Sequence edits in a minibinder against threonyl-tRNA synthetase

The target is a threonyl-tRNA synthetase from Actinomycetes, possibly a single domain of it. The binding site spans helices, strands and loops, and combines aliphatic side chains, glycines and several arginines.

Target sequence: MSNPIGYADRPGFHRSAAAWLAPTQLVILPISGTELPNAAALARRCARLGLRAQVVGPDRGGLGARIREARPVPYQAVIGAREASADHVAPRLRDGCRLDPQPVSDVIDRISALIAAHSTELWTDATS

Starting 64-residue minibinder: SRFRERLARYFDEDQIYRLIDAFWQSPTPEEAERRFPGARELDRRLHEFHRELDREVAAARAAA

All structures and binding outcomes here are computed, and none is measured. Each mutant is built on the best design so far and compared with it. Edited residues belong to the binder, and the partners they contact belong to the target.

The first mutant changes tyrosine 17 to arginine in helix 2. The tyrosine lies against target Ile31, Arg82 and Glu83 and hydrogen bonds to Glu83. The edit is predicted to be neutral and is not kept. Arg17 forms a salt bridge with Glu83 but sits near Arg82, so attraction and repulsion may offset each other.

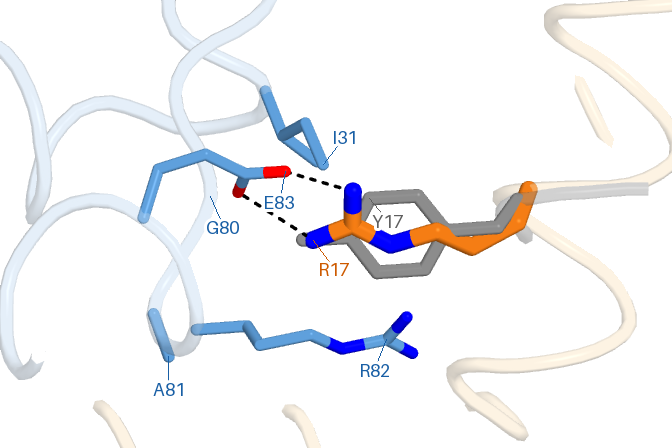
Tyrosine 17 to arginine, with the old side chain gray, the new one orange, and target residues including Ile31, Arg82 and Glu83 blue. In every panel, a dashed line is a polar contact in that particular model; some don't hold up in repeat predictions, and the text doesn't count them.

Further along helix 2, tryptophan 24 to phenylalanine replaces a ring that contacts Ile67, Gln76, Arg92 and Gly96. Predicted affinity increases, and the edit is carried forward. Phe24 keeps the backbone hydrogen bond to Arg71, leaves Ile67 and reaches Leu93 and Cys97. In this background, the smaller ring may settle more easily against that target loop.

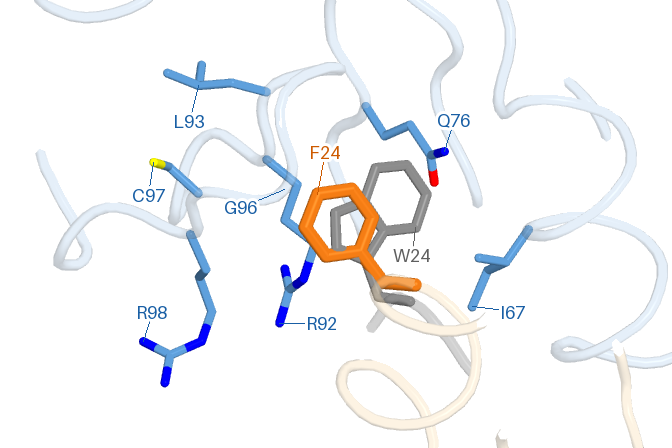
Tryptophan 24 to phenylalanine, with target Ile67, Gln76, Arg92, Leu93, Gly96 and Cys97.

The next mutant combines phenylalanine 3 to aspartate in helix 1 with glutamate 13 to aspartate in helix 2. Phe3 touches Ser32, and Glu13 forms a salt bridge with Arg82. Predicted affinity is essentially unchanged, and neither edit is retained. Asp13 preserves the bridge, while Asp3 only grazes Thr34, suggesting that the ring at position 3 contributes little.

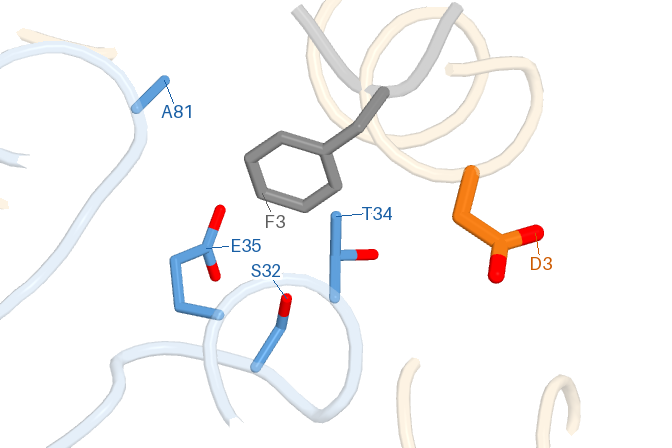
Phenylalanine 3 to aspartate, with target Ser32, Thr34, Glu35 and Ala81.

Leucine 7 to phenylalanine in helix 1 is paired with arginine 40 to isoleucine in helix 4. Neither original residue contacts the target consistently. The mutant outperforms in silico and becomes the best design so far. The new residues also lack stable target contacts, so the interface does not explain the gain, and neither edit can be credited alone.

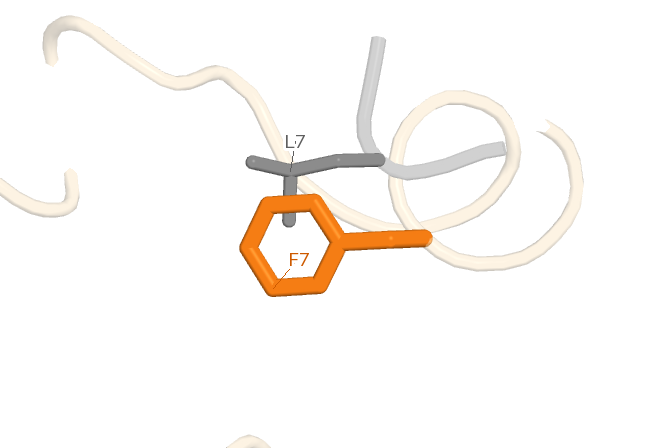
Leucine 7 to phenylalanine, with no target residue near enough to be drawn.

Glutamate 13 to arginine and aspartate 21 to glycine alter two acids on helix 2. Glu13 pairs with Arg82, and Asp21 with Arg92 and Arg98. The result is a large predicted loss, and both edits are discarded. Arg13 places a positive charge beside Arg82, binder Asp14 loses its bridge to that arginine, and Gly21 makes no lasting contact. Repulsion, lost salt bridges and glycine's weak helix propensity could all contribute.

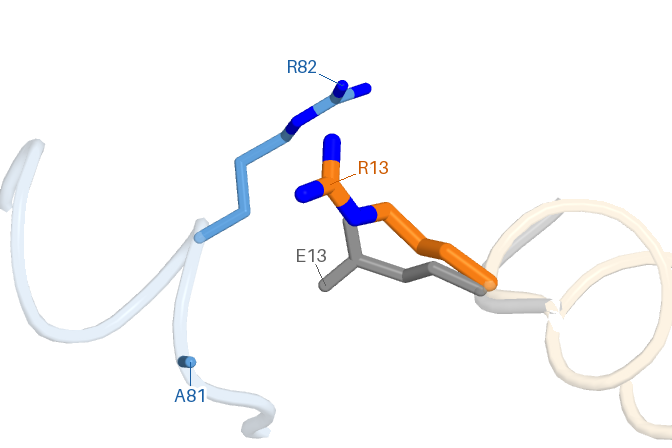
Glutamate 13 to arginine, with target Ala81 and Arg82.

Phenylalanine 24 to tryptophan restores the starting residue where the phenyl ring meets Gln76, Arg92, Leu93, Gly96 and Cys97. The reversal is predicted to be neutral, so Phe24 stays. Trp24 now touches Ile67, Arg92, Gly96, Cys97 and Arg98. Either ring appears to fit, and the earlier advantage of phenylalanine may depend on the surrounding sequence.

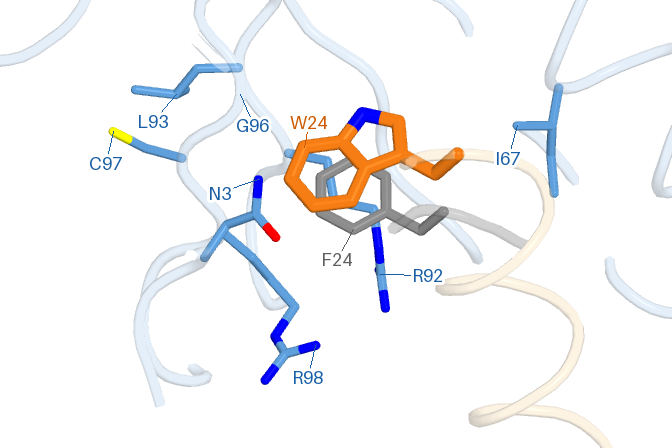
Phenylalanine 24 to tryptophan, with target Ile67, Arg92, Gly96, Cys97 and Arg98.

Glutamate 13 to aspartate and aspartate 14 to glutamate exchange neighboring acids that both form salt bridges with Arg82. The mutant performs about the same in silico and is set aside. Neither new residue holds a target contact, which suggests that these bridges are dispensable, as solvent-exposed ion pairs often are.

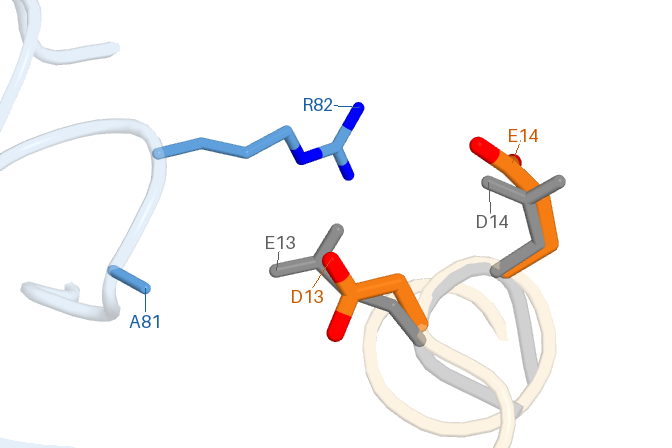
Glutamate 13 to aspartate and aspartate 14 to glutamate, with target Ala81 and Arg82.

Proline 29 to lysine in helix 3 accompanies histidine 47 to valine in helix 4. Pro29 rests on Arg68, and His47 on Gly61 and Gly62. The pair is expected neither to help nor to hurt and is not kept. Lys29 still meets Arg68, while Val47 only brushes the glycines. Added contacts from binder Phe7 to Ser32 and binder Asp43 to Gly62 may compensate.

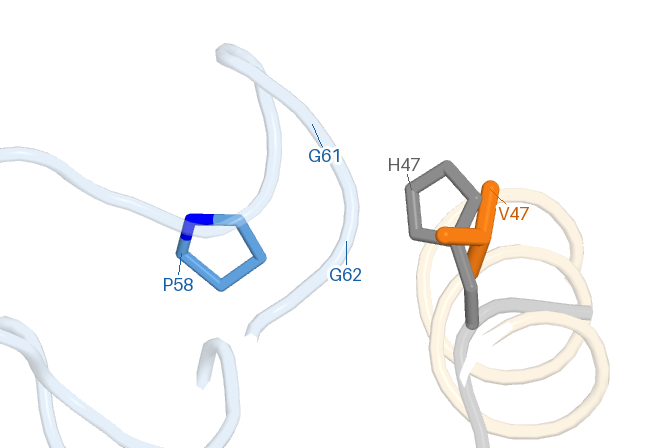
Histidine 47 to valine, with target Pro58, Gly61 and Gly62.

In helix 1, arginine 4 to asparagine replaces a residue that touches Thr34 and Ala81 and forms a salt bridge with Glu35. Predicted affinity holds level, and Arg4 remains. Asn4 retains only a glancing contact with Ala81, so this bridge probably adds little either.

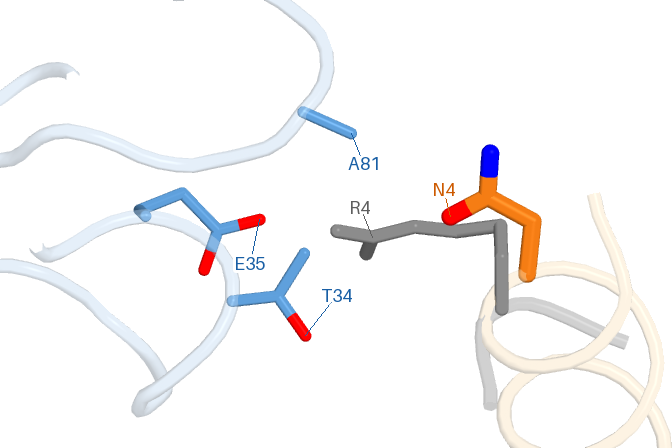
Arginine 4 to asparagine, with target Thr34, Glu35 and Ala81.

Isoleucine 20 to methionine alters a helix 2 residue nestled among Ile31, Leu63, Ile67, Val78 and Arg92. The edit is predicted to be deleterious and is rejected. Met20 loses Ile31 but keeps the other partners, and binder Ser26 loses its backbone hydrogen bond to Arg71. Although some contacts appear elsewhere, branched isoleucine probably fills this hydrophobic patch better than flexible methionine.

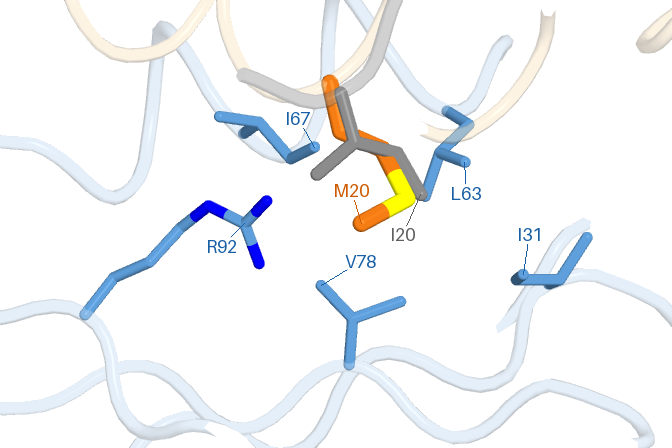
Isoleucine 20 to methionine, with target Ile31, Leu63, Ile67, Val78 and Arg92.

One helical turn away, phenylalanine 23 to glutamate replaces a ring lying over Gly64 and Ile67. There is no clear predicted gain or loss, and Phe23 is retained. Glu23 maintains both contacts and adds a salt bridge with Arg68, which may make up for its smaller nonpolar surface.

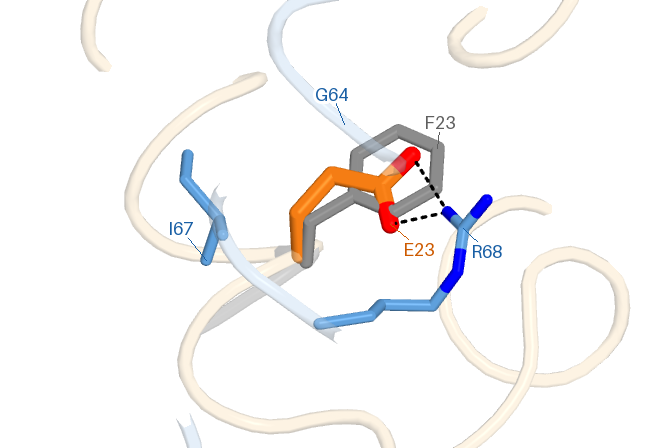
Phenylalanine 23 to glutamate, with target Gly64, Ile67 and Arg68.

Another mutant joins aspartate 21 to tyrosine with phenylalanine 23 to histidine. Asp21 bridges Arg92 and Arg98, while Phe23 covers Gly64 and Ile67. Predicted affinity decreases sharply, and the mutant is dropped. Tyr21 touches both arginines without pairing with their charges, and His23 keeps the old contacts and adds a hydrogen bond to Arg68. Binder Phe24 loses Leu93, Gly96 and Cys97. The missing carboxylate is a plausible cause, although the histidine's share cannot be separated.

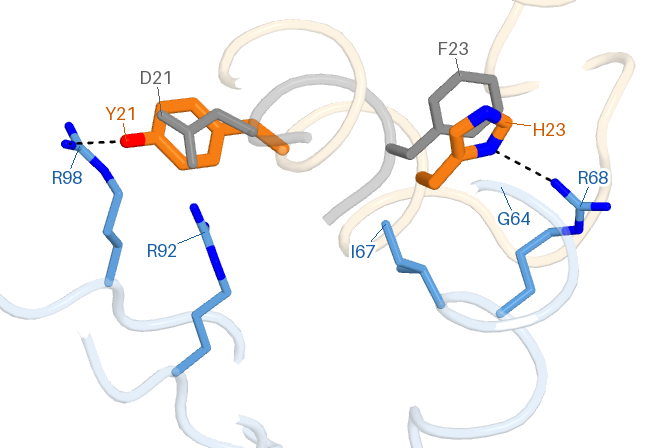
Aspartate 21 to tyrosine and phenylalanine 23 to histidine, with target Gly64, Ile67, Arg68, Arg92 and Arg98.

Tyrosine 17 to leucine is combined with phenylalanine 24 to glutamine. Tyr17 contacts Ile31, Arg82 and Glu83, and Phe24 contacts Gln76 and the loop from Arg92 to Cys97. This mutant greatly underperforms in silico and is not carried forward. Leu17 only skims Arg92 and Arg98, and binder Ile20 loses Ile31. Gln24 hydrogen bonds to Gln76, Arg92 and the Leu93 backbone, but these bonds apparently cannot replace the packing lost when both rings go.

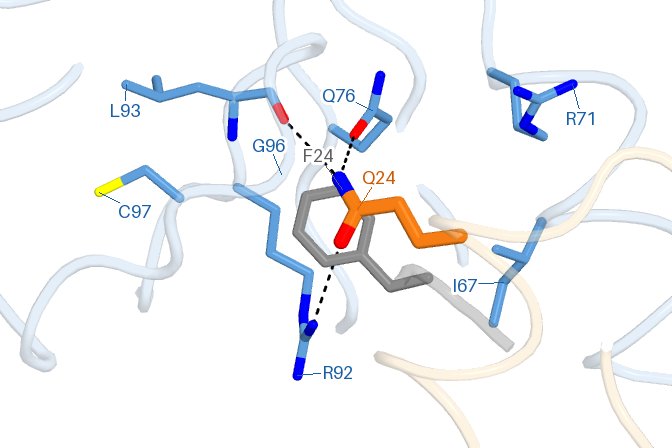
Phenylalanine 24 to glutamine, with target Ile67, Arg71, Gln76, Arg92 and Leu93.

Tyrosine 17 to glutamate is paired with histidine 50 to asparagine in helix 4. Tyr17 lies against Ile31, Arg82 and Glu83, while His50 touches Ser32 and hydrogen bonds to the Ile31 backbone. The combination is predicted to be beneficial and becomes the best design so far. Glu17 forms a salt bridge with Arg92, despite lying near the like charge of Glu83. Asn50 keeps the histidine's contacts, reaches Pro58 and adds a hydrogen bond to the Gly33 backbone. Either the new ion pair or the closer fit to the loop could underlie the gain.

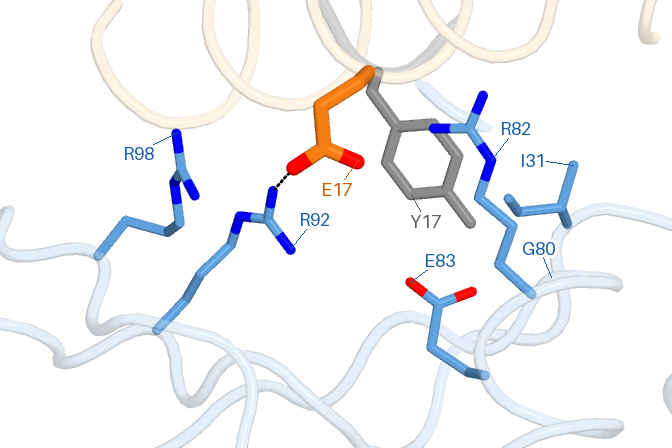
Tyrosine 17 to glutamate, with target Ile31, Arg82, Glu83, Arg92 and Arg98.

Glutamate 13 to lysine and aspartate 14 to tyrosine act beside Arg82, which Glu13 touches and Asp14 engages in a salt bridge. Predicted affinity hardly moves, and the edits are not adopted. Lys13 makes only faint contact with Arg82, and Tyr14 has no consistent partner, again implying that pairing with this arginine is optional.

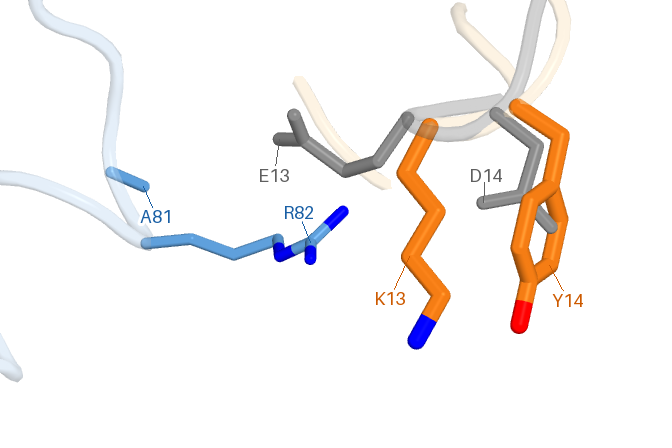
Glutamate 13 to lysine and aspartate 14 to tyrosine, with target Ala81 and Arg82.

Aspartate 21 to glutamine comes with asparagine 50 to glutamate. Asp21 pairs with Arg92 and Arg98, and Asn50 hydrogen bonds to the backbone of Ile31 and Gly33. The edits are expected to hurt and are discarded. Gln21 leans on Arg98 without a salt bridge, and Glu50 keeps the bond to Gly33 but loses the one to Ile31. Both changes may contribute, and the result agrees with the other mutants lacking Asp21.

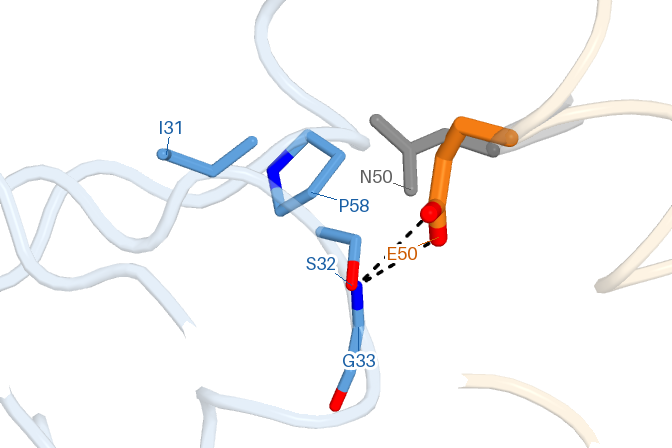
Asparagine 50 to glutamate, with target Ile31, Ser32, Gly33 and Pro58.

Aspartate 14 to lysine and glutamate 17 to tryptophan replace the salt bridge partners of Arg82 and Arg92, respectively. The mutant is predicted to be neutral, leaving the best design so far unchanged. Lys14 has no persistent contact, whereas Trp17 spreads over Ile31, Val78, Glu83 and Ala90, and binder Glu13 regains its bridge to Arg82. Aromatic packing may substitute for charge pairing at position 17.

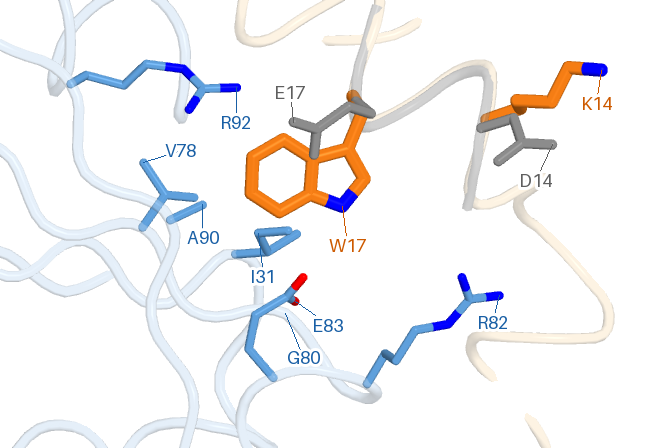
Aspartate 14 to lysine and glutamate 17 to tryptophan, with target Ile31, Val78, Arg82, Glu83, Ala90 and Arg92.

The best design overall carries leucine 7 to phenylalanine, tyrosine 17 to glutamate, tryptophan 24 to phenylalanine, arginine 40 to isoleucine and histidine 50 to asparagine. It shows a large predicted gain over the start, and its interface is modelled with confidence.

Final sequence: SRFRERFARYFDEDQIERLIDAFFQSPTPEEAERRFPGAIELDRRLHEFNRELDREVAAARAAA

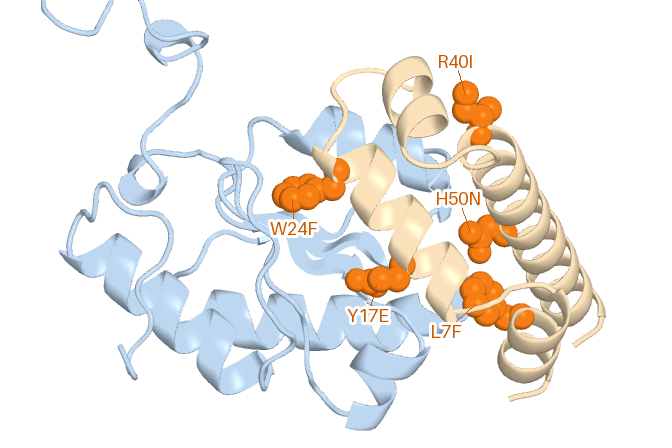
The final complex, with the target pale blue, the binder pale orange and side chains that differ from the start as orange spheres.

The predictions favor an interface centered on binder helix 2. Position 20 suits isoleucine, which meets the hydrophobic patch of target Ile31, Leu63, Ile67 and Val78. Position 21 appears to need an acid facing target Arg92 and Arg98: every mutant lacking Asp21 loses predicted affinity, though each carries a second edit. Position 24 favors an aromatic ring, with phenylalanine matching or exceeding tryptophan. Position 17 accepts charged or aromatic side chains, and Glu17 is favored together with Asn50, which bonds to the target backbone at Ile31 and Gly33. Binder Phe7 and Ile40 are also favored as a pair, for unclear reasons.

Binder positions 3, 4, 13, 14, 23, 29 and 47 each tolerate at least one substitution without predicted cost. The predictions argue against methionine at position 20, against giving up the carboxylate at position 21, and against combining leucine at position 17 with glutamine at position 24.